# Mutating a nanobody against a DUF1127 domain-containing protein

Target, a DUF1127 domain-containing protein: MSLFQLLATHWEELEGDFQQTYGIDLRDLWRGRLSAARCWVLLTQLPPGSRIWRMLGGPMAWGMVERAVREEGWRLASQNAGKELPRPEPPAPGWRDKQDDLRRREERRLARFMQRHAERNN

Starting nanobody, numbered sequentially: EVQLVESGGGLVQPGRSLTLSCAASGFTVSERVMTWYRQAPGKQRELVAFIMPDGTRYADSVKGRFTISRDNAKNSIYLQMNSLRPEDTALYYCAAFDEDDVGYNDDLAYWGQGTQVTVSS

In silico complex, binder last:
Amino acid sequence: MSLFQLLATHWEELEGDFQQTYGIDLRDLWRGRLSAARCWVLLTQLPPGSRIWRMLGGPMAWGMVERAVREEGWRLASQNAGKELPRPEPPAPGWRDKQDDLRRREERRLARFMQRHAERNN
Amino acid sequence: EVQLVESGGGLVQPGRSLTLSCAASGFTVSERVMTWYRQAPGKQRELVAFIMPDGTRYADSVKGRFTISRDNAKNSIYLQMNSLRPEDTALYYCAAFDEDDVGYNDDLAYWGQGTQVTVSS
Repeated sequence: MSLFQLLATHWEELEGDFQQTYGIDLRDLWRGRLSAARCWVLLTQLPPGSRIWRMLGGPMAWGMVERAVREEGWRLASQNAGKELPRPEPPAPGWRDKQDDLRRREERRLARFMQRHAERNN
Repeated sequence: EVQLVESGGGLVQPGRSLTLSCAASGFTVSERVMTWYRQAPGKQRELVAFIMPDGTRYADSVKGRFTISRDNAKNSIYLQMNSLRPEDTALYYCAAFDEDDVGYNDDLAYWGQGTQVTVSS
């Protein structure tokens, strides 16, 4: 996996990540204000849960808080079962953005439905 | 021996077109990331465009005006430059990067000597 492969296939995710994490406009790569070598260094230092890691999948796709919650949940489930359960698998590549969007839309629809039903029954 | 030889530069009027060529020897252009860079006097070298087997990307300042392409039979890449502007004046470089490289390393890249493009009225 090389810098130029990621720039060609995931430019938009990297642009968002660089702006959010560093306040850097990734387009400065074209303007001579961001070298390709520096771009690679900053890319590899993007925090867990960044857009690029969610697109690539694997353990870096989980943010720091999400990872901690999943680890604690696994520990508690293992204690309740009296044995060490299999660890949860990280997200598959390319899957998460589409599924997260669909899930969030469905969660909002469900929340609005439950609120309306609670208001009527009360 | 690996060589990259750029050609096709020259003096042109604004709004005209020019095609740069980069002939490669000692490796196959389809196996590498091929790039065009440019450097104007007193400025840092900037990335203009790159091409790989599965994609191309362009600087915003040239998008819609410049097209990078590859001819595997001639083992060459090209930069078609349309609607040229005075700010496109620069020395244009072809460079080859190993696509199997896990990162980025300028020391592992091959560079041509450049071809001058001058756009003036």

All structures and binding effects here come from computation rather than measurement.

## Trial 1: Tryptophan in place of Phe50, alanine in place of Tyr58

The starting design, the first parent, has no reliable pose, so these CDR2 residues have no known contacts. Should the mutations go into affinity maturation?

Prediction: No; they seem to undermine binding, and are dropped. The variant's pose is also uncertain, leaving the loss unexplained.

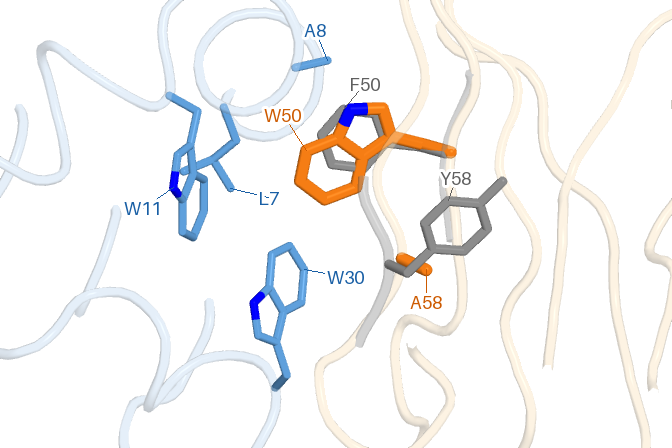
Trp50 and Ala58 (orange) replace the old side chains (gray), with target Leu7, Ala8, Trp11 and Trp30 (blue). Here and below, any dashes link polar atoms that lie close in one sampled model; only those that persist from model to model count as bonds in the text.

## Trial 2: Tyrosine in place of Thr35, serine in place of Gly103

Claim: a ring added in CDR1 and a small polar side chain in CDR3 make a better binder. Agree or disagree?

Prediction: Disagree; modelled binding is worse, with no dependable contacts to show why.

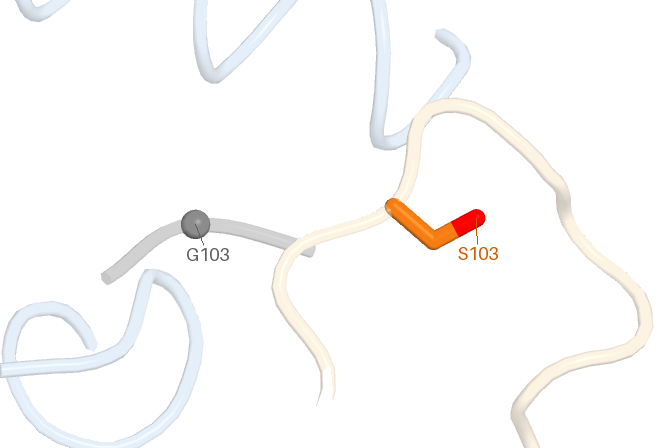
Serine in place of binder Gly103, with no target residue nearby.

## Trial 3: Serine in place of Asp101, aspartate in place of Val102

Is moving a negative charge one step along CDR3 likely to make the nanobody stickier?

Prediction: No, likely less sticky. Its placement remains unresolved.

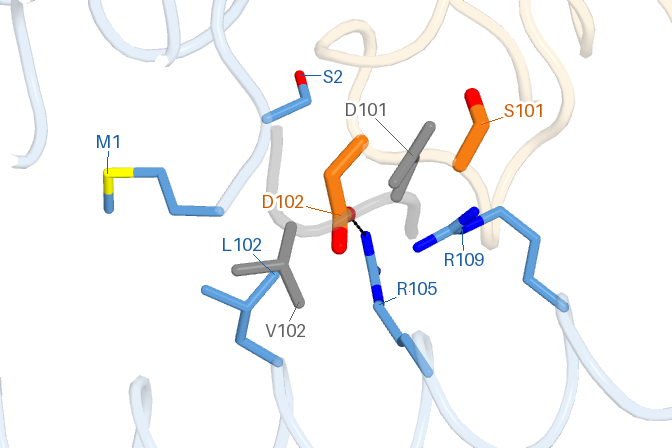
Binder Ser101 and Asp102 with target Met1, Ser2, Leu102, Arg105 and Arg109.

## Trial 4: Glutamate in place of Arg57, serine in place of Gly103

A CDR2 charge reverses and CDR3 loses a flexible glycine. How does this variant fare against the parent?

Prediction: It fares worse. Ser103 also featured in trial 2, but neither trial isolates it.

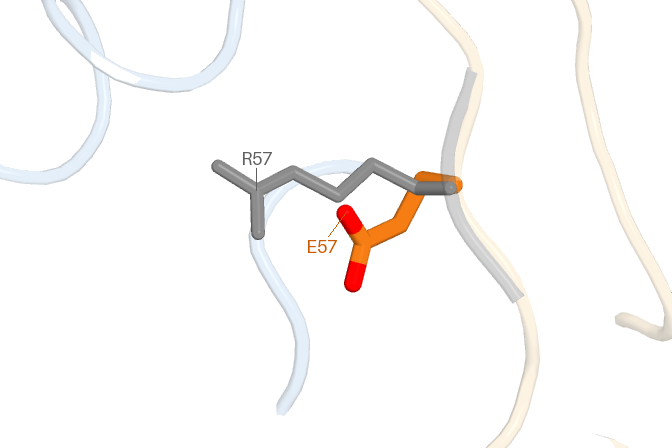
Glutamate in place of binder Arg57, with no target residue nearby.

## Trial 5: Leucine in place of Phe97, tyrosine in place of Asp101

CDR3 loses one ring and trades an acid for another ring. Should this pair be carried forward?

Prediction: No; it seems to weaken binding, for no evident structural reason.

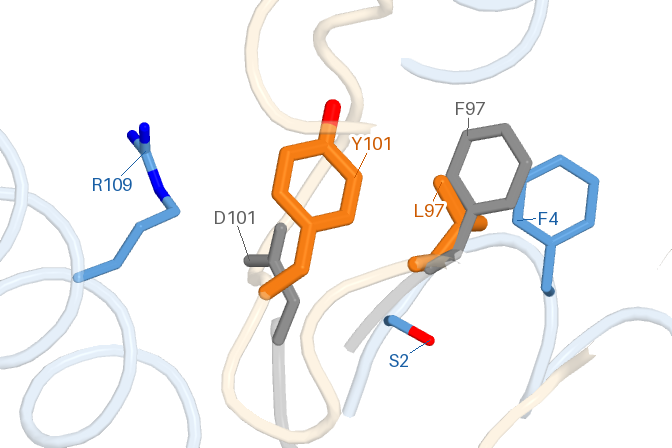
Binder Leu97 and Tyr101 with target Ser2, Phe4 and Arg109.

## Trial 6: Asparagine in place of Arg57, leucine in place of Phe97

Claim: that leucine, paired with a shorter, neutral CDR2 side chain, beats the parent. Agree or disagree?

Prediction: Disagree; computed binding is worse, and the pose is still uncertain.

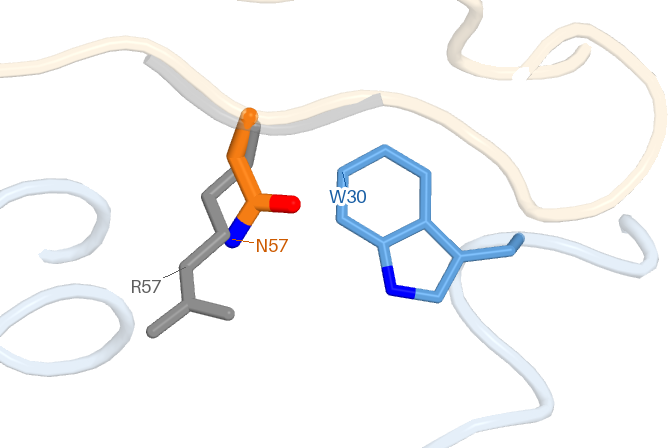
Asparagine in place of binder Arg57, with target Trp30.

## Trial 7: Tyrosine in place of Val33, asparagine in place of Tyr58

CDR1 gains an aromatic ring while CDR2 loses one. Is the result likely to be stickier?

Prediction: No, likely less sticky; either mutation could be responsible.

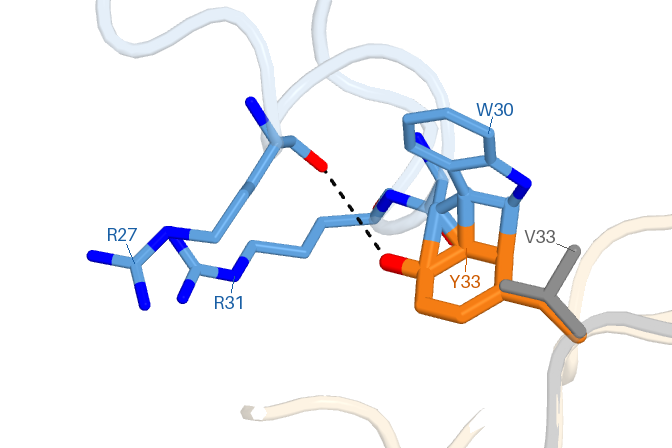
Tyrosine in place of binder Val33, with target Arg27, Trp30 and Arg31.

## Trial 8: Methionine in place of Phe50, histidine in place of Val102

A CDR2 ring becomes a flexible chain and CDR3 gains a polar ring. How does the variant compare?

Prediction: It fares worse, again without a trustworthy pose. The starting design remains the parent.

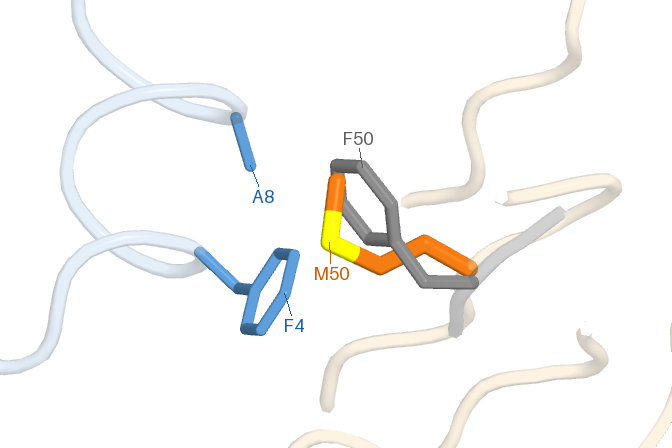
Methionine in place of binder Phe50, with target Phe4 and Ala8.

## Trial 9: Valine in place of Met52, tyrosine in place of Gly103

A CDR2 side chain shortens and CDR3 gains bulk. Should these mutations enter affinity maturation?

Prediction: Yes; they seem to boost binding greatly, and this becomes the parent. A credible pose emerges, with Val52 against target Phe4 and Gln5, and Tyr103 grazing target Trp40. Compact valine may fit the target's N-terminal helix better, and replacing glycine may stiffen CDR3.

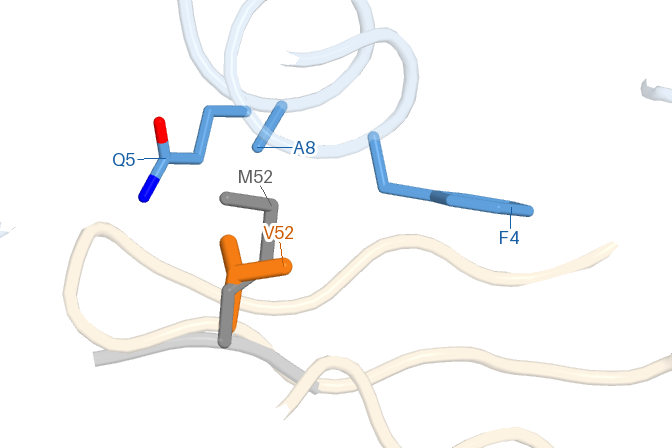
Valine in place of binder Met52, with target Phe4, Gln5 and Ala8.

## Trial 10: Tyrosine in place of Phe50, histidine in place of Phe97

Binder Phe50 nestles among target Phe4, Leu7, Ala8 and Trp30, and Phe97 also meets target Phe4. Claim: the variant binds better. Agree or disagree?

Prediction: Disagree; expected binding is far worse, and the pose becomes unreliable. Both mutations bring polar groups to a hydrophobic patch, where burying them is probably costly.

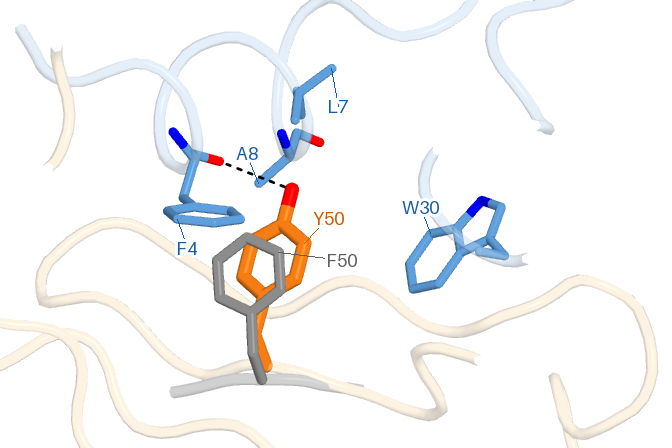
Tyrosine in place of binder Phe50, with target Phe4, Leu7, Ala8 and Trp30.

## Trial 11: Valine in place of Phe97, glutamine in place of Asp100

In CDR3, Phe97 touches target Phe4, and Asp100 forms a salt bridge with target Arg116. Are these mutations likely to add stickiness?

Prediction: No, it is likely unchanged, so the parent stays. Val97 still reaches target Phe4, suggesting a ring is unnecessary, while Gln100 has no stable partner. Binder Asp106 gains a hydrogen bond to target Ser35, perhaps offsetting the lost salt bridge and lost packing against target Gly32 and Thr9.

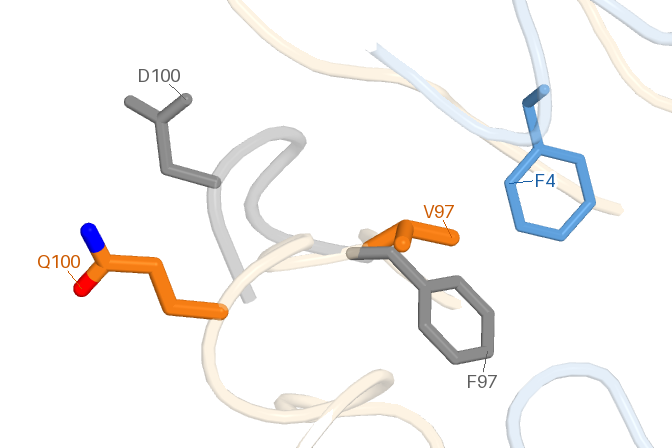
Binder Val97 and Gln100 with target Phe4.

## Trial 12: Phenylalanine in place of Val52, leucine in place of Glu99

Binder Val52 rests against target Phe4 and Gln5, and CDR3's Glu99 against target Ser2. How does this variant fare?

Prediction: It fares far worse and has no convincing pose. Phenylalanine may crowd the helix, or leucine may suit the polar serine poorly.

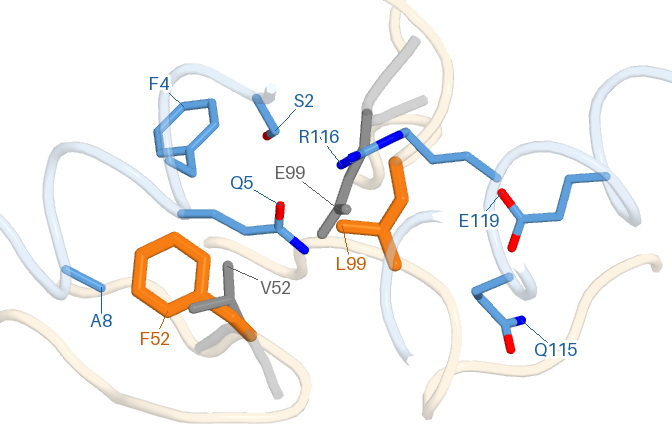
Binder Phe52 and Leu99 on the parent's pose, with target residues including Ser2, Phe4, Gln5 and Ala8.

## Trial 13: Tryptophan in place of Tyr58, serine in place of Tyr103

Binder Tyr58 and Tyr103 only brush target Trp30 and Trp40, respectively. Should this pair go into affinity maturation?

Prediction: Optional; binding seems unaffected, and the parent is kept. Trp58 skims target Trp30, Ser103 skims target Ala37, and binder Asp54 leaves target Thr9. Neither tyrosine appears essential in this pose.

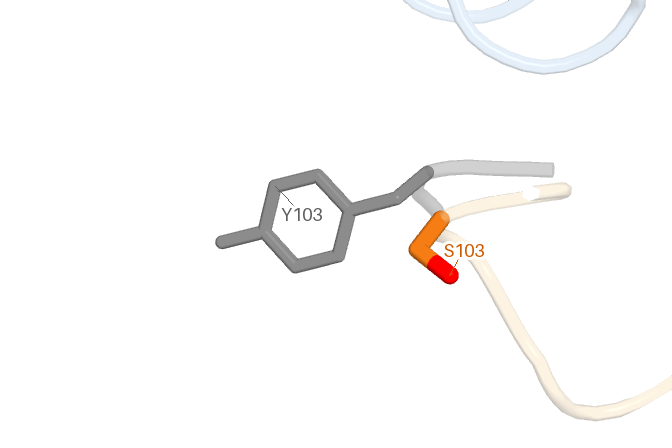
Serine in place of binder Tyr103, with no target residue nearby.

## Trial 14: Isoleucine in place of Phe97, phenylalanine in place of Val102

In CDR3, Phe97 contacts target Phe4, and Val102 makes a backbone hydrogen bond to target Trp40. Claim: the variant outperforms the parent. Agree or disagree?

Prediction: Agree; modelled binding improves, making this the parent. In a shifted pose, Ile97 keeps the contact with target Phe4, binder Thr35 loses it, and Phe102 only grazes target Met1 and Trp40. Binder Glu99 gains hydrogen bonds to target Ser2 and the backbone of Leu3 and Phe4. An acid suits the exposed amides at a helix's start, which may explain the gain.

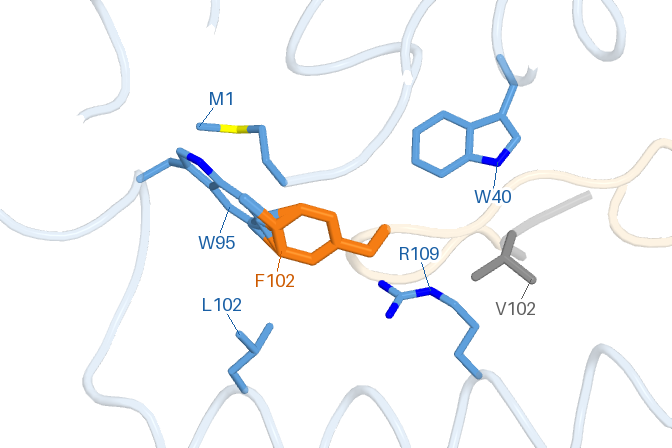
Phenylalanine in place of binder Val102, with target residues including Met1 and Trp40.

## Trial 15: Leucine in place of Glu99, glycine in place of Tyr103

Binder Glu99 bonds to target Ser2, Leu3 and Phe4, while Tyr103 lightly touches target Trp40. Is this variant likely to be stickier?

Prediction: No, likely far less sticky. Leu99 and binder Val52 now lean on target Gln5, and Gly103 forms a backbone hydrogen bond with target Leu3. These probably cannot replace glutamate's hydrogen bonds, though glycine's flexibility may also hurt.

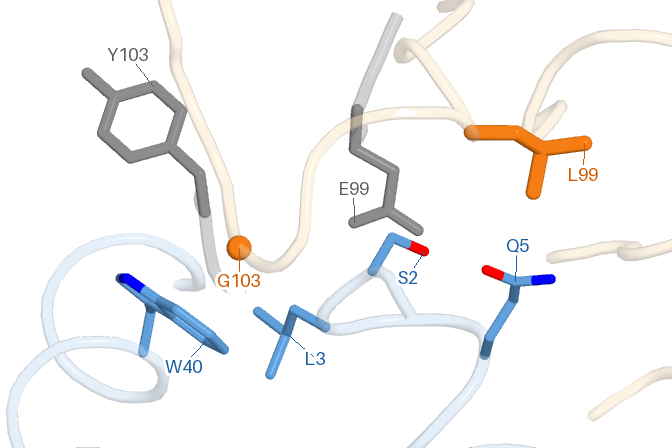
Binder Leu99 and Gly103 with target Ser2, Leu3, Gln5 and Trp40.

## Trial 16: Valine in place of Phe102, phenylalanine in place of Tyr104

In CDR3, Phe102 brushes target Met1 and Trp40, while Tyr104 lies against target Leu3, Phe4, Ala36, Ala37 and Trp40. How does the variant compare?

Prediction: It fares worse. The pose shifts and Val102 meets target Trp40, but Phe104 has no lasting contact and binder Glu99 releases target Phe4. These losses may outweigh gains elsewhere, at target Trp30 and Gln5.

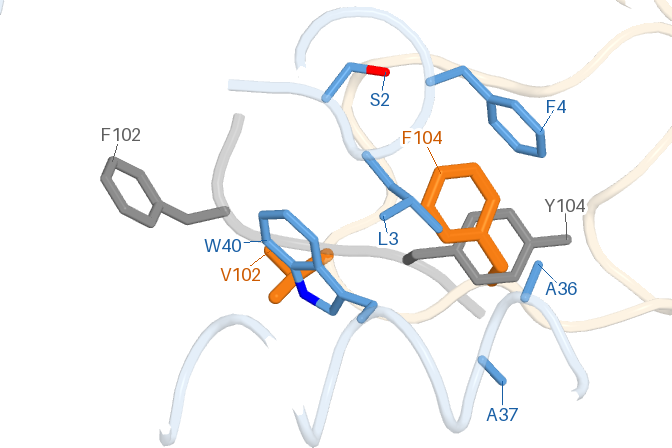
Binder Val102 and Phe104 with target Ser2, Leu3, Phe4, Ala36, Ala37 and Trp40.

## Trial 17: Lysine in place of Asp98, isoleucine in place of Tyr104

CDR3's Asp98 has no consistent target partner, while Tyr104 covers the hydrophobic patch just described. Should these mutations be adopted?

Prediction: No; they seem to undermine binding severely. In a shifted pose, Lys98 finds no partner, Ile104 reaches only target Ala37 and Trp40, and binder Glu99 loses its bonds to target Ser2 and Leu3. Either the smaller side chain or the reversed charge could displace the loop.

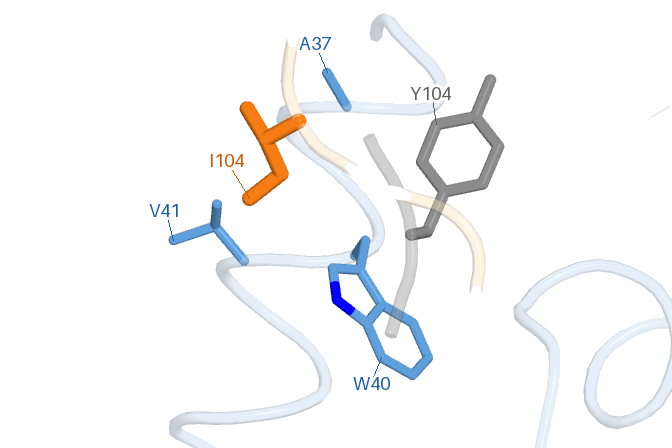
Isoleucine in place of binder Tyr104, with target Ala37, Trp40 and Val41.

## Trial 18: Histidine in place of Thr28, tyrosine in place of Arg32

Neither CDR1 residue engages the target steadily in the parent. Claim: the variant is a better binder. Agree or disagree?

Prediction: Agree; computed binding improves, and both mutations are kept. Tyr32 hydrogen-bonds to target Arg116, and His28 grazes target Glu119. Removing a positive charge may ease the approach to this arginine-rich helix.

As the pose shifts, framework Gln44 and Leu47 gain hydrogen bonds to the backbone of target Gly32 and Trp30, respectively, and Val52 meets target Gln5. Binder Asp60 loses its salt bridge to target Arg27, and Tyr104 leaves target Leu3 and Ala36.

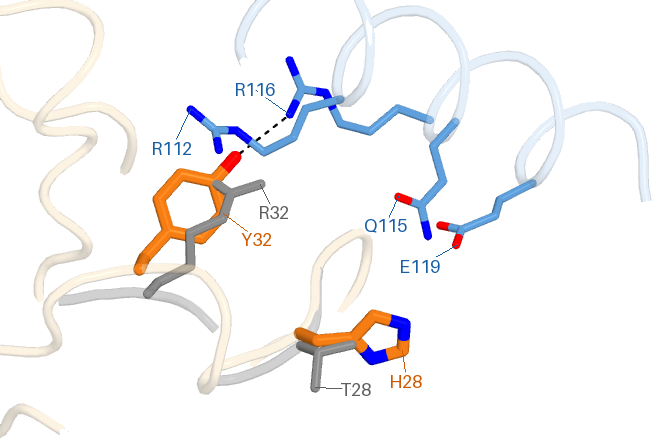
Binder His28 and Tyr32 with target Arg112, Gln115, Arg116 and Glu119.

## The resulting design

The best design carries the mutations of trials 9, 14 and 18: EVQLVESGGGLVQPGRSLTLSCAASGFHVSEYVMTWYRQAPGKQRELVAFIVPDGTRYADSVKGRFTISRDNAKNSIYLQMNSLRPEDTALYYCAAIDEDDFYYNDDLAYWGQGTQVTVSS

It is predicted to bind far better than the start, with moderate confidence in its interface.

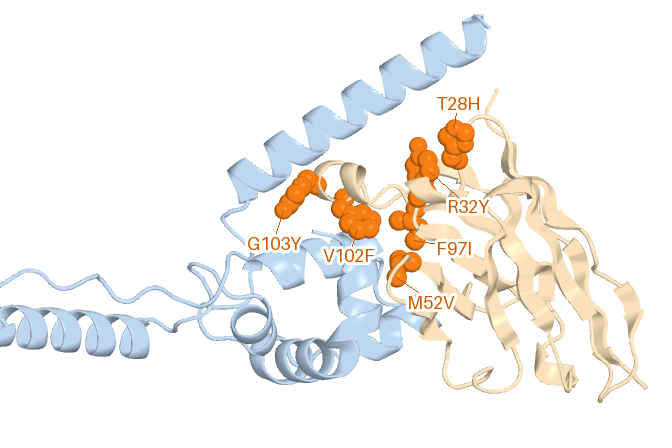
The final complex, with the target pale blue, the binder pale orange and mutated side chains as orange spheres.

## What this target wants

The predictions favor nonpolar side chains around target Phe4: binder Val33, Phe50, Val52 and Ile97. Fit seems to matter too, since both early variants with Leu97 fared worse. Binder Leu47, Phe50, Arg57 and Ala59 cover target Trp30, while Glu99 caps the N-terminal helix.

They also favor acidic and polar groups facing the target's arginine-rich helix. In the final model, binder Asp98, Asp100 and Asp101 form salt bridges among target Arg105, Arg108, Arg109 and Arg112, and Tyr32 bonds to target Arg116. CDR3's aromatic residues change roles with the pose: Phe102 ends up covering target Leu3, Ala36, Ala37 and Trp40, Tyr103 bonds to target Trp40 and Asp101, and Tyr104 to target Glu106.

The predictions argue against polar rings at binder positions 50 and 97, bulk at 52, lysine at 98, and replacing Glu99 or Tyr104. Because mutations always came in pairs, each single-position preference remains an inference.